# Fitting a nanobody to a Steroidobacter acyl-CoA thioesterase

How can a nanobody grip a surface where acidic, basic and oily side chains lie close together? Each charge it covers needs a partner to replace lost water, and each nonpolar patch needs a matching shape. This site on an acyl-CoA thioesterase from Steroidobacter poses both problems.

Target sequence: MSDTAPTNPTSEGVVTYVGVVHGVDCDLMGHLNTARYAAMYDSATWSMLNKLGFRWRADAPLGWVDVRNVIEYEREVPVDSAVRIVTRVKRVGEKSMTLLHELQTGDPWQRNSTFEAVLVQFDNVRRCSTRIPDEHRAEISKYL

Starting nanobody: EVQLVESGGGLVQAGGSLRLSCVASGITIGSKYMAWYRQPPGNERDWVATIYKGDTDYADSVKGRFTVSRDNAKNTLYLQMNSLEPEDTATYYCWDYWNSIWGQGTLVTVSS

This is the structural model for those sequences.
């Protein structure tokens, strides 16, 4: 039995990323490097936005802009690890939402890292933040 | 299939009026978030007006001259444009937020 107390992963939320850590993703110690965490979390964010009904289009006037990102690194992720990210909505406001992501490895899944992302609804034509329409806010709220 | 079809564009003299229509199919526009945008020749797309439930909002350049409205029985969004100026010359598009769908556009040309 492992002498390390496992971090209790959440099974709540949406699986937004599944992958394997390759040697090219790692630092000289053979662990997932910080740039790759950020890339995986970015993919998870877009997967979650798609789940929430946001359809990315190059010409869409409304989109989402990151305004605050906090990654916590709790346990190293070794090369060849199978990983997943589980995402939920932590809060939703008038113009913003906060996503909480959890990167997990192992069998059973154990938490290695968390990512809190604050996203603001942004009008790309007016170049300003804008209110999240109520229909979309209601959809986001289903994942609280 | 969701479609938006704009109509009502054309050539009009400065000071004149036009009413644009955007007929929706595949969705019921109801109280949904809908907007009008415009793209002047050779320029970037500008926001014109938004309607959501009973609330409307307008770009400063059109406020007082343009009115957005809808007729749910006809599933149609309207843009009434009064006191038109040459600077209003553009292709006008309606946009549906929920599905992120544009119409094909209707050209408005305002002559001096």
């Amino acid at each position: 039995m492992s002498d390390t107390a496992p971090t209790n992963p959440t099974s709540e939320g949406v699986v937004t990323y599944v992958g394997v850590v390759h040697g090219v993703d790692c630092d000289l110690m053979g662990h997932l490097n910080t740039a790759r965490y950020a890339a995986m979390y970015d993919s998870a964010t877009w997967s979650m936005l798609n789940k929430l009904g946001f359809r990315w289009r190059a010409d869409a006037p409304l989109g989402w802009v990151d305004v605050r990102n906090v990654i916590e690194y709790e346990r190293e992720v070794p090369v060849d690890s199978a990983v997943r990210i589980v995402t939920r909505v932590k809060r939703v406001g008038e113009k913003s939402m906060t996503l909480l992501h959890e990167l997990q490895t192992g069998d059973p899944w154990q938490r290695n890292s968390t990512f809190e992302a604050v996203l603001v609804q942004f009008d790309n034509v007016r170049r300003c933040s804008t209110r999240i329409p109520d229909e979309h806010r209601a959809e986001i709220s289903k994942y609280l | 299939e969701v479609q938006l079809v704009e109509s009502g564009g054309g050539l009009v003299q400065a000071g004149g009026s036009l009413r644009l229509s955007c007929v929706a199919s595949g969705i019921t526009i109801g109280s949904k978030y809908m907007a009008w945008y415009r793209q002047p020749p050779g320029n970037e797309r500008d926001w014109v007006a938004t309607i959501y439930k009973g609330d409307t909002d307008y770009a400063d350049s059109v406020k007082g001259r343009f009115t957005v409205s809808r007729d749910n029985a006809k599933n149609t969004l309207y843009l009434q444009m009064n006191s038109l100026e040459p600077e209003d010359t553009a292709t006008y598009y309606c946009w549906d937020y929920w599905n992120s769908i544009w119409g094909q556009g209707t050209l408005v040309t305002v002559s001096s």

All structures and binding outcomes here are computer predictions, not measurements. Numbering is sequential along each chain, not by an antibody scheme. Each round modifies the working design, the best so far. Substitutions are always in the binder, whose recognition loops are CDR1, CDR2 and CDR3.

## Round 1: Tyr52Arg/Lys53Arg/Trp95Val

What do two arginines in CDR2 and a smaller side chain in CDR3 do?

Prediction: A loss. Neither the start nor this variant has a reliably modelled placement on the target, so contacts cannot explain the difference.

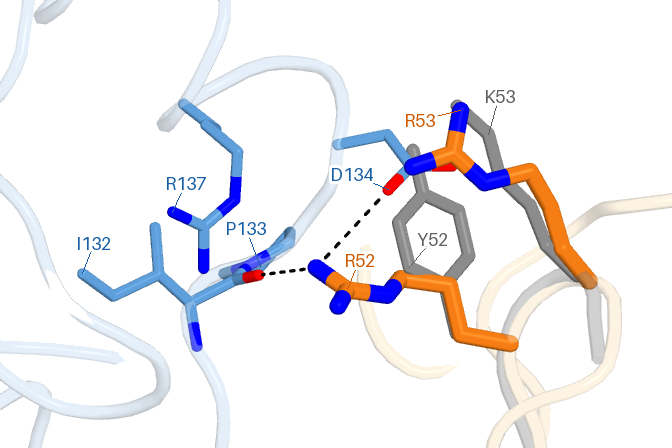
Tyr52Arg/Lys53Arg near target Pro133, Asp134 and Arg137, with the old binder overlaid on the new pose; old side chains are gray, new ones orange and target residues blue. Here and below, any dashes link polar atoms that lie close in one sampled model; the description keeps to bonds found in a majority of the models.

## Round 2: Ser31Gly/Trp98Leu/Ser100Asn

How does a glycine in CDR1 fare alongside a leucine and an asparagine in CDR3?

Prediction: The combination brings a loss. Glycine adds flexibility and leucine offers less surface than tryptophan, but with the docking uncertain, neither can be blamed.

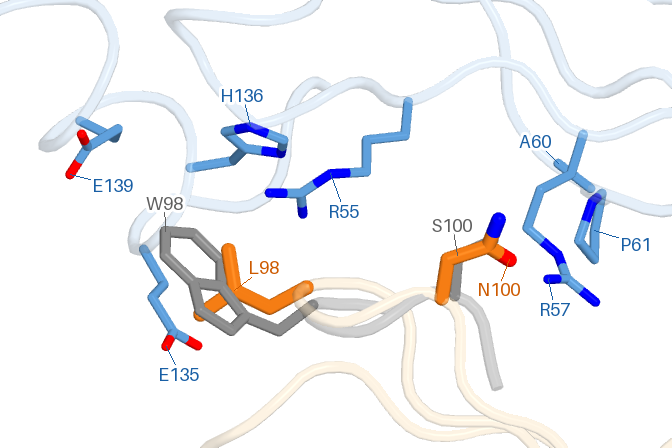
Trp98Leu/Ser100Asn with target Arg55, Arg57, Glu135 and His136.

## Round 3: Tyr33Lys

What if a CDR1 ring becomes a flexible, positive chain?

Prediction: Lysine alone gives a loss. The binder still has no settled position from which to read a cause.

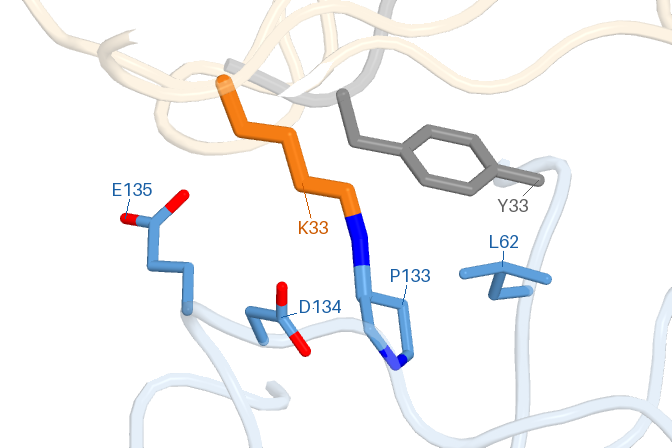
Tyr33Lys with target Leu62, Pro133 and Glu135.

## Round 4: Asp55Gln/Tyr97His/Trp98Tyr

What comes of removing a CDR2 charge and shrinking two CDR3 rings?

Prediction: A loss results. Both CDR3 positions stay aromatic, but no trustworthy interface emerges to show which substitution matters.

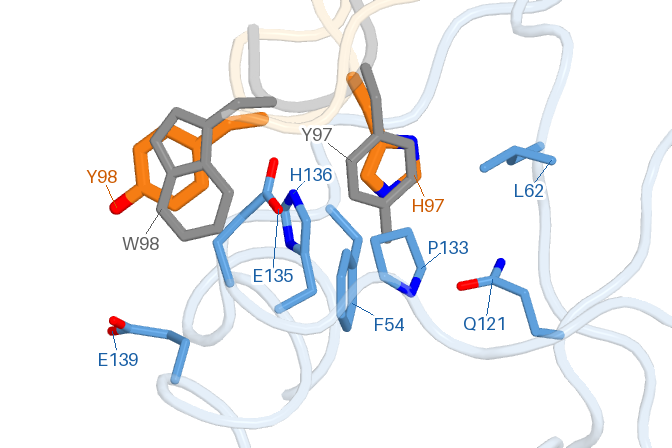
Tyr97His/Trp98Tyr with target Leu62, Gln121, His136 and Glu139.

## Round 5: Tyr33Ile/Tyr97His/Ser100Arg

Suppose CDR1 takes a branched hydrocarbon while CDR3 takes histidine and arginine?

Prediction: This set registers a loss against the start, and its orientation is too doubtful to interpret.

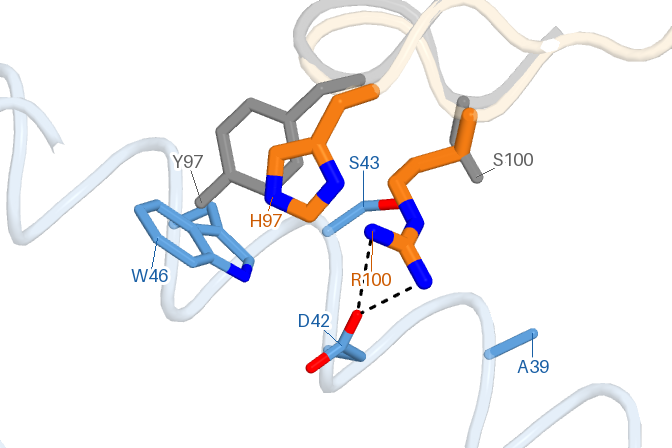
Tyr97His/Ser100Arg near target Asp42, Ser43 and Trp46, with the old binder overlaid on the new pose.

## Round 6: Tyr33His/Tyr97Ser/Ser100Asp

How do smaller polar residues at those two tyrosines fare with an acid at position 100?

Prediction: They produce a loss. Aromatic surface shrinks, though no dependable complex links that to the result.

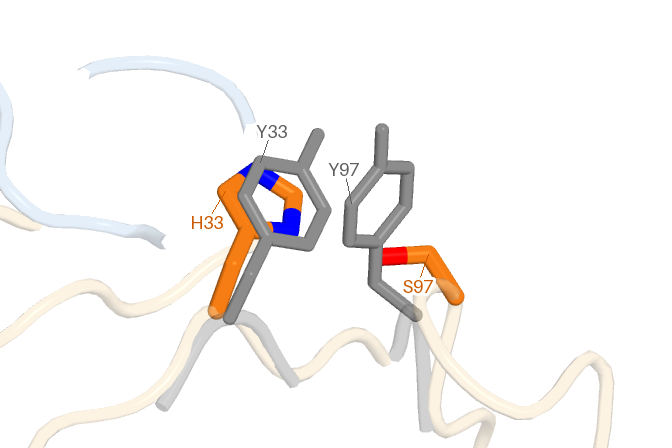
Tyr33His/Tyr97Ser, with the old binder overlaid on the new pose and no target residue near enough to draw.

## Round 7: Tyr33Ile/Lys53Asn/Asn99Tyr

What happens when CDR1 gives up a tyrosine, CDR3 acquires one and CDR2 drops a positive charge?

Prediction: The net effect is a loss, unexplained because the binding geometry stays unresolved.

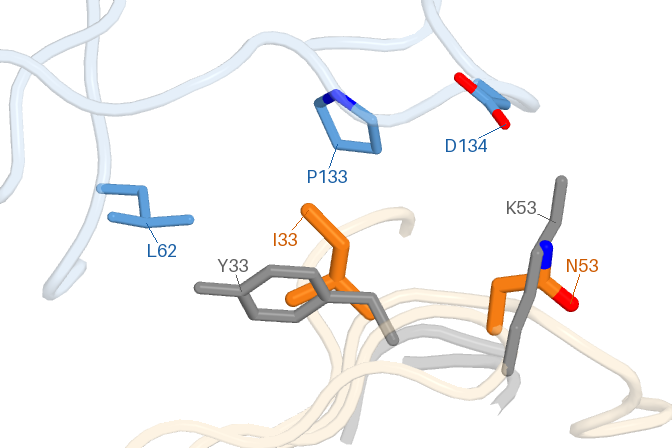
Tyr33Ile/Lys53Asn with target Leu62, Pro133 and Asp134.

## Round 8: Tyr52Asn/Tyr97Arg/Ser100Thr

What if tyrosines in CDR2 and CDR3 become an amide and a base, with threonine at position 100?

Prediction: A loss, again without a credible pose. None of the substitutions from rounds 1 to 8 is kept.

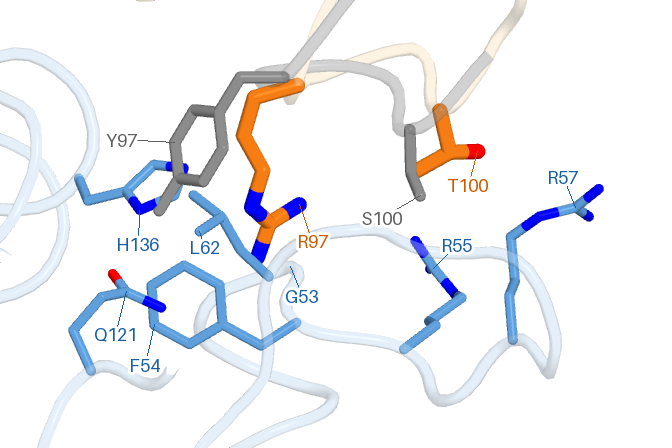
Tyr97Arg/Ser100Thr with target Arg57, Leu62, Gln121 and His136.

## Round 9: Asp57Glu

What does lengthening a CDR2 acid by one methylene group do?

Prediction: A large gain, and this becomes the working design. The binder now adopts a well-defined position, with its Glu57 forming a salt bridge to Arg126 in a target loop. Since the charge is unchanged, reach is the likely reason: glutamate may meet an arginine that aspartate cannot comfortably approach.

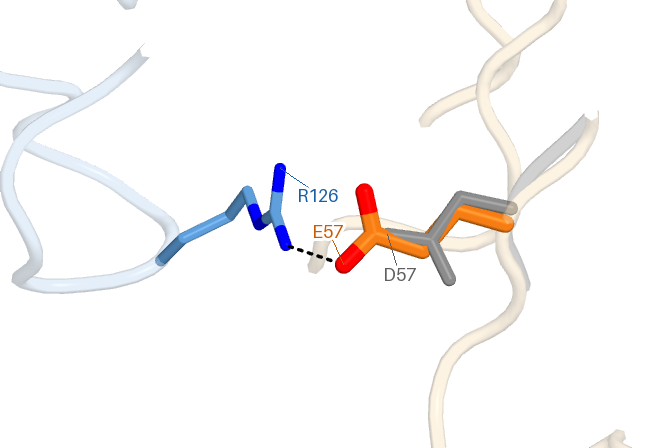
Asp57Glu with target Arg126.

## Round 10: Tyr52Phe/Tyr97Leu/Ser100Gly

How does the design respond to losing hydroxyl groups in CDR2 and CDR3?

Prediction: It suffers a large loss, and the working design stands. Before the change, binder Tyr52 rests against target Pro133 and Glu135, hydrogen bonding to Glu135 and the Asp134 backbone. Binder Tyr97 lies among target Leu62, Gln121, Pro133 and His136, hydrogen bonding to the glutamine and histidine. Binder Ser100 makes a backbone hydrogen bond with target Arg57.

Afterwards the pose is no longer reliable. Phenylalanine and leucine side chains cannot hydrogen bond, which may contribute, but the three effects are inseparable.

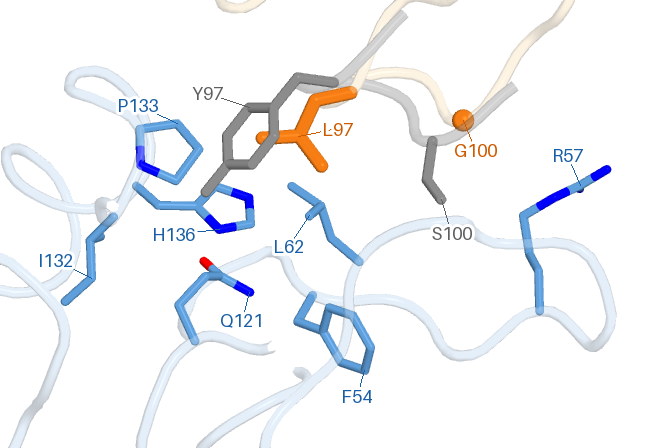
Tyr97Leu/Ser100Gly with target Arg57, Leu62, Gln121 and His136.

## Round 11: Glu57Asp/Trp98Arg/Ser100Asn

What follows from pairing the shorter CDR2 acid with arginine and asparagine in CDR3?

Prediction: A large loss follows, so Glu57 stays. The defined interface disappears, including the salt bridge to target Arg126, the backbone bond from binder Ser100 to target Arg57, and the contact of binder Trp98 with Glu135 and His136 on a target helix. Round 9 suggests that shortening the acid could suffice, leaving the other substitutions unjudged.

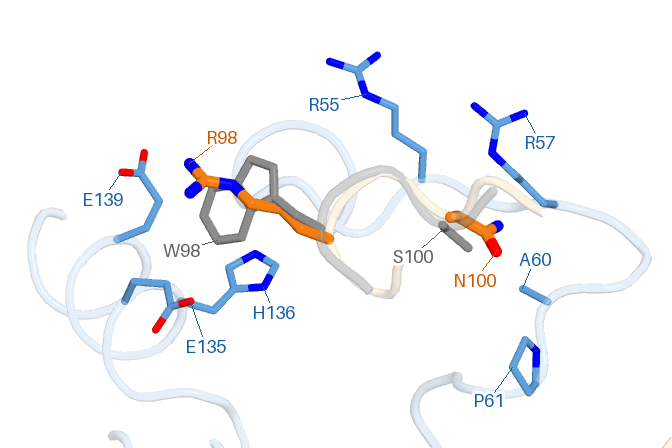
Trp98Arg/Ser100Asn near target Arg57, Glu135 and His136, with the variant overlaid on the earlier design's pose.

## Round 12: Tyr97His

What happens when this CDR3 tyrosine alone becomes a smaller polar ring?

Prediction: The single substitution causes a large loss and is dropped. Tyrosine both touches target Leu62 and Pro133 and hydrogen bonds to target Gln121 and His136; with histidine, the complex becomes uncertain. Tyrosine's length and nonpolar ring probably suit this mixed patch, consistent with the losses in every variant that replaces it.

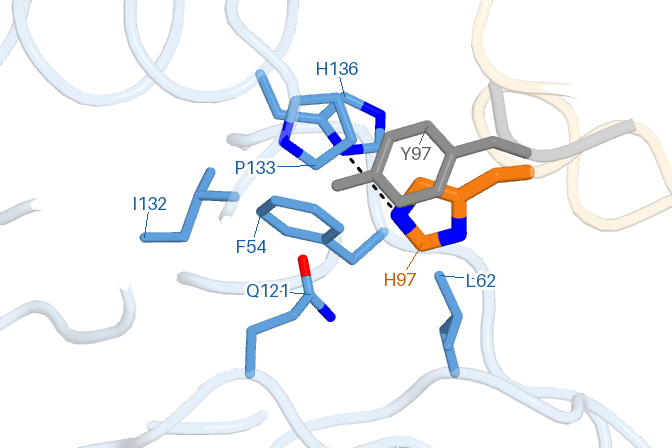
Tyr97His with target Leu62, Gln121, Pro133 and His136.

## Round 13: Tyr52Glu/Lys53His/Ser100Gln

How does a more negative CDR2 fare with a longer polar side chain in CDR3?

Prediction: The result is a gain, and all three carry forward. Binder Glu52 gives up tyrosine's hydrogen bond to target Glu135 but forms a salt bridge with target Arg131. It stays against target Pro133 and keeps the bond to the Asp134 backbone, though it sits near that residue's like charge. Binder His53 replaces lysine's salt bridge to Asp134 with a hydrogen bond, and binder Gln100 leans on target Arg57 where serine made a backbone bond.

Elsewhere, binder Lys32 pairs with target Glu135 and binder Tyr33 reaches target Leu62. Binder Tyr37 loses its hydrogen bond to target Asp123, and binder Tyr97 its packing with Gln121. The new charge pairs may outweigh these costs, but no substitution earns individual credit.

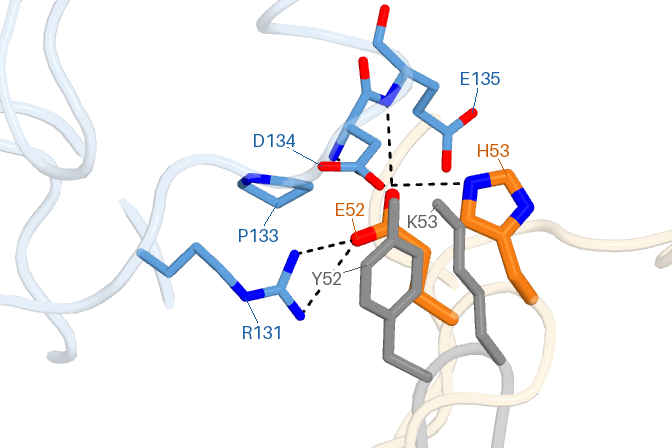
Tyr52Glu/Lys53His with target Arg131, Pro133, Asp134 and Glu135.

## Round 14: Trp95Ser

What does replacing a bulky CDR3 ring with a small alcohol do?

Prediction: Serine brings a large loss and is not kept. Tryptophan covers target Pro61 and Leu62, whereas serine only grazes Pro61, probably leaving this nonpolar patch poorly filled. New contacts do not compensate: binder Tyr37 regains its bond to target Asp123, while binder Gln100 and Trp102 meet target Ala60 and Val125, respectively.

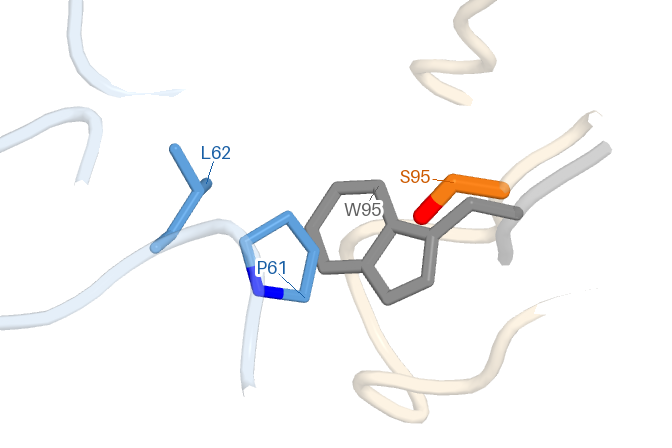
Trp95Ser with target Pro61 and Leu62.

## Round 15: Tyr33Lys/Trp95Tyr/Asn99Tyr

What do a lysine in CDR1 and two tyrosines in CDR3 do together?

Prediction: Together they yield a gain and are kept. Binder Lys33 still touches target Pro133, but lacks tyrosine's contact with Leu62 and backbone bond to Glu135. Binder Tyr95 keeps a ring against target Pro61 while releasing Leu62. Binder Tyr99 has no lasting partner, where asparagine only brushed target Arg57.

Elsewhere, binder His53 adds a hydrogen bond to target Glu135, and binder Gln100 meets target Phe54 and bonds to the Arg55 backbone. Binder Lys32 loses its salt bridge, and binder Glu52 and Tyr97 leave target Pro133. The substituted residues' own contacts do not explain the gain, which may reflect this resettling. Tyr33Lys loses alone in round 3, so its partners or the background evidently matter.

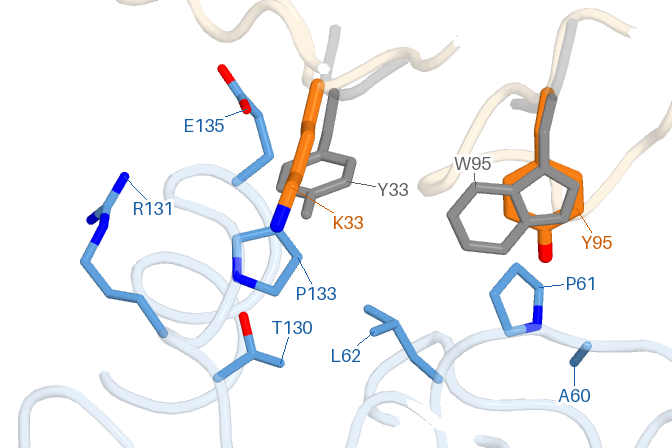
Tyr33Lys/Trp95Tyr with target Pro61, Leu62, Pro133 and Glu135.

## Tyr33Lys/Tyr52Glu/Lys53His/Asp57Glu/Trp95Tyr/Asn99Tyr/Ser100Gln

The best design combines rounds 9, 13 and 15. It shows a large predicted gain over the start and a confidently modelled interface.

Final nanobody: EVQLVESGGGLVQAGGSLRLSCVASGITIGSKKMAWYRQPPGNERDWVATIEHGDTEYADSVKGRFTVSRDNAKNTLYLQMNSLEPEDTATYYCYDYWYQIWGQGTLVTVSS

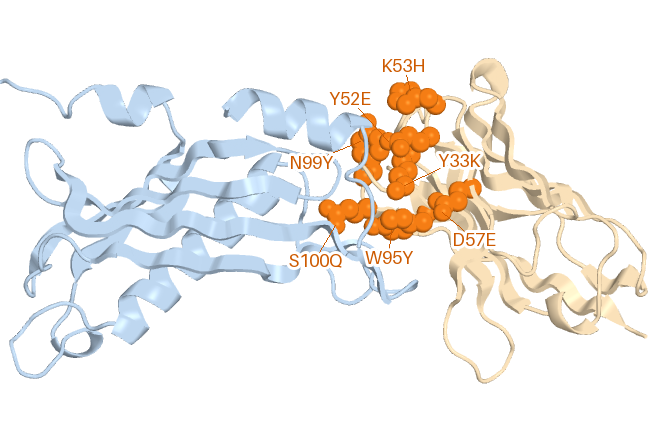
The final complex, with the target pale blue, the binder pale orange and side chains that differ from the start as orange spheres.

What does this target want? The predictions most clearly favor glutamate at binder position 57, reaching target Arg126, tyrosine at 97, finally resting on target Leu62, and a large aromatic residue at 95, over target Pro61. Each position is tested by a single substitution.

With less certainty, they favor an acid at binder position 52 for target Arg131, histidine at 53 for Asp134 and Glu135, and glutamine at 100 along the target loop bearing Phe54, Arg55 and Arg57. Binder Trp98 covers the target helix at Glu135, His136 and Glu139, while binder Lys32 and Lys33 touch Glu135 and Pro133, respectively. The framework contributes too, placing Tyr37 on target Pro61 and Val125, Trp47 on Arg126, and Trp102 by Asp59 and Pro61.

The predictions argue against shortening the binder's acid at 57, replacing its Tyr97, or putting a small side chain at 95. Further negative charge near binder position 52 also deserves caution, since Glu52 already lies close to target Asp134 and Glu135.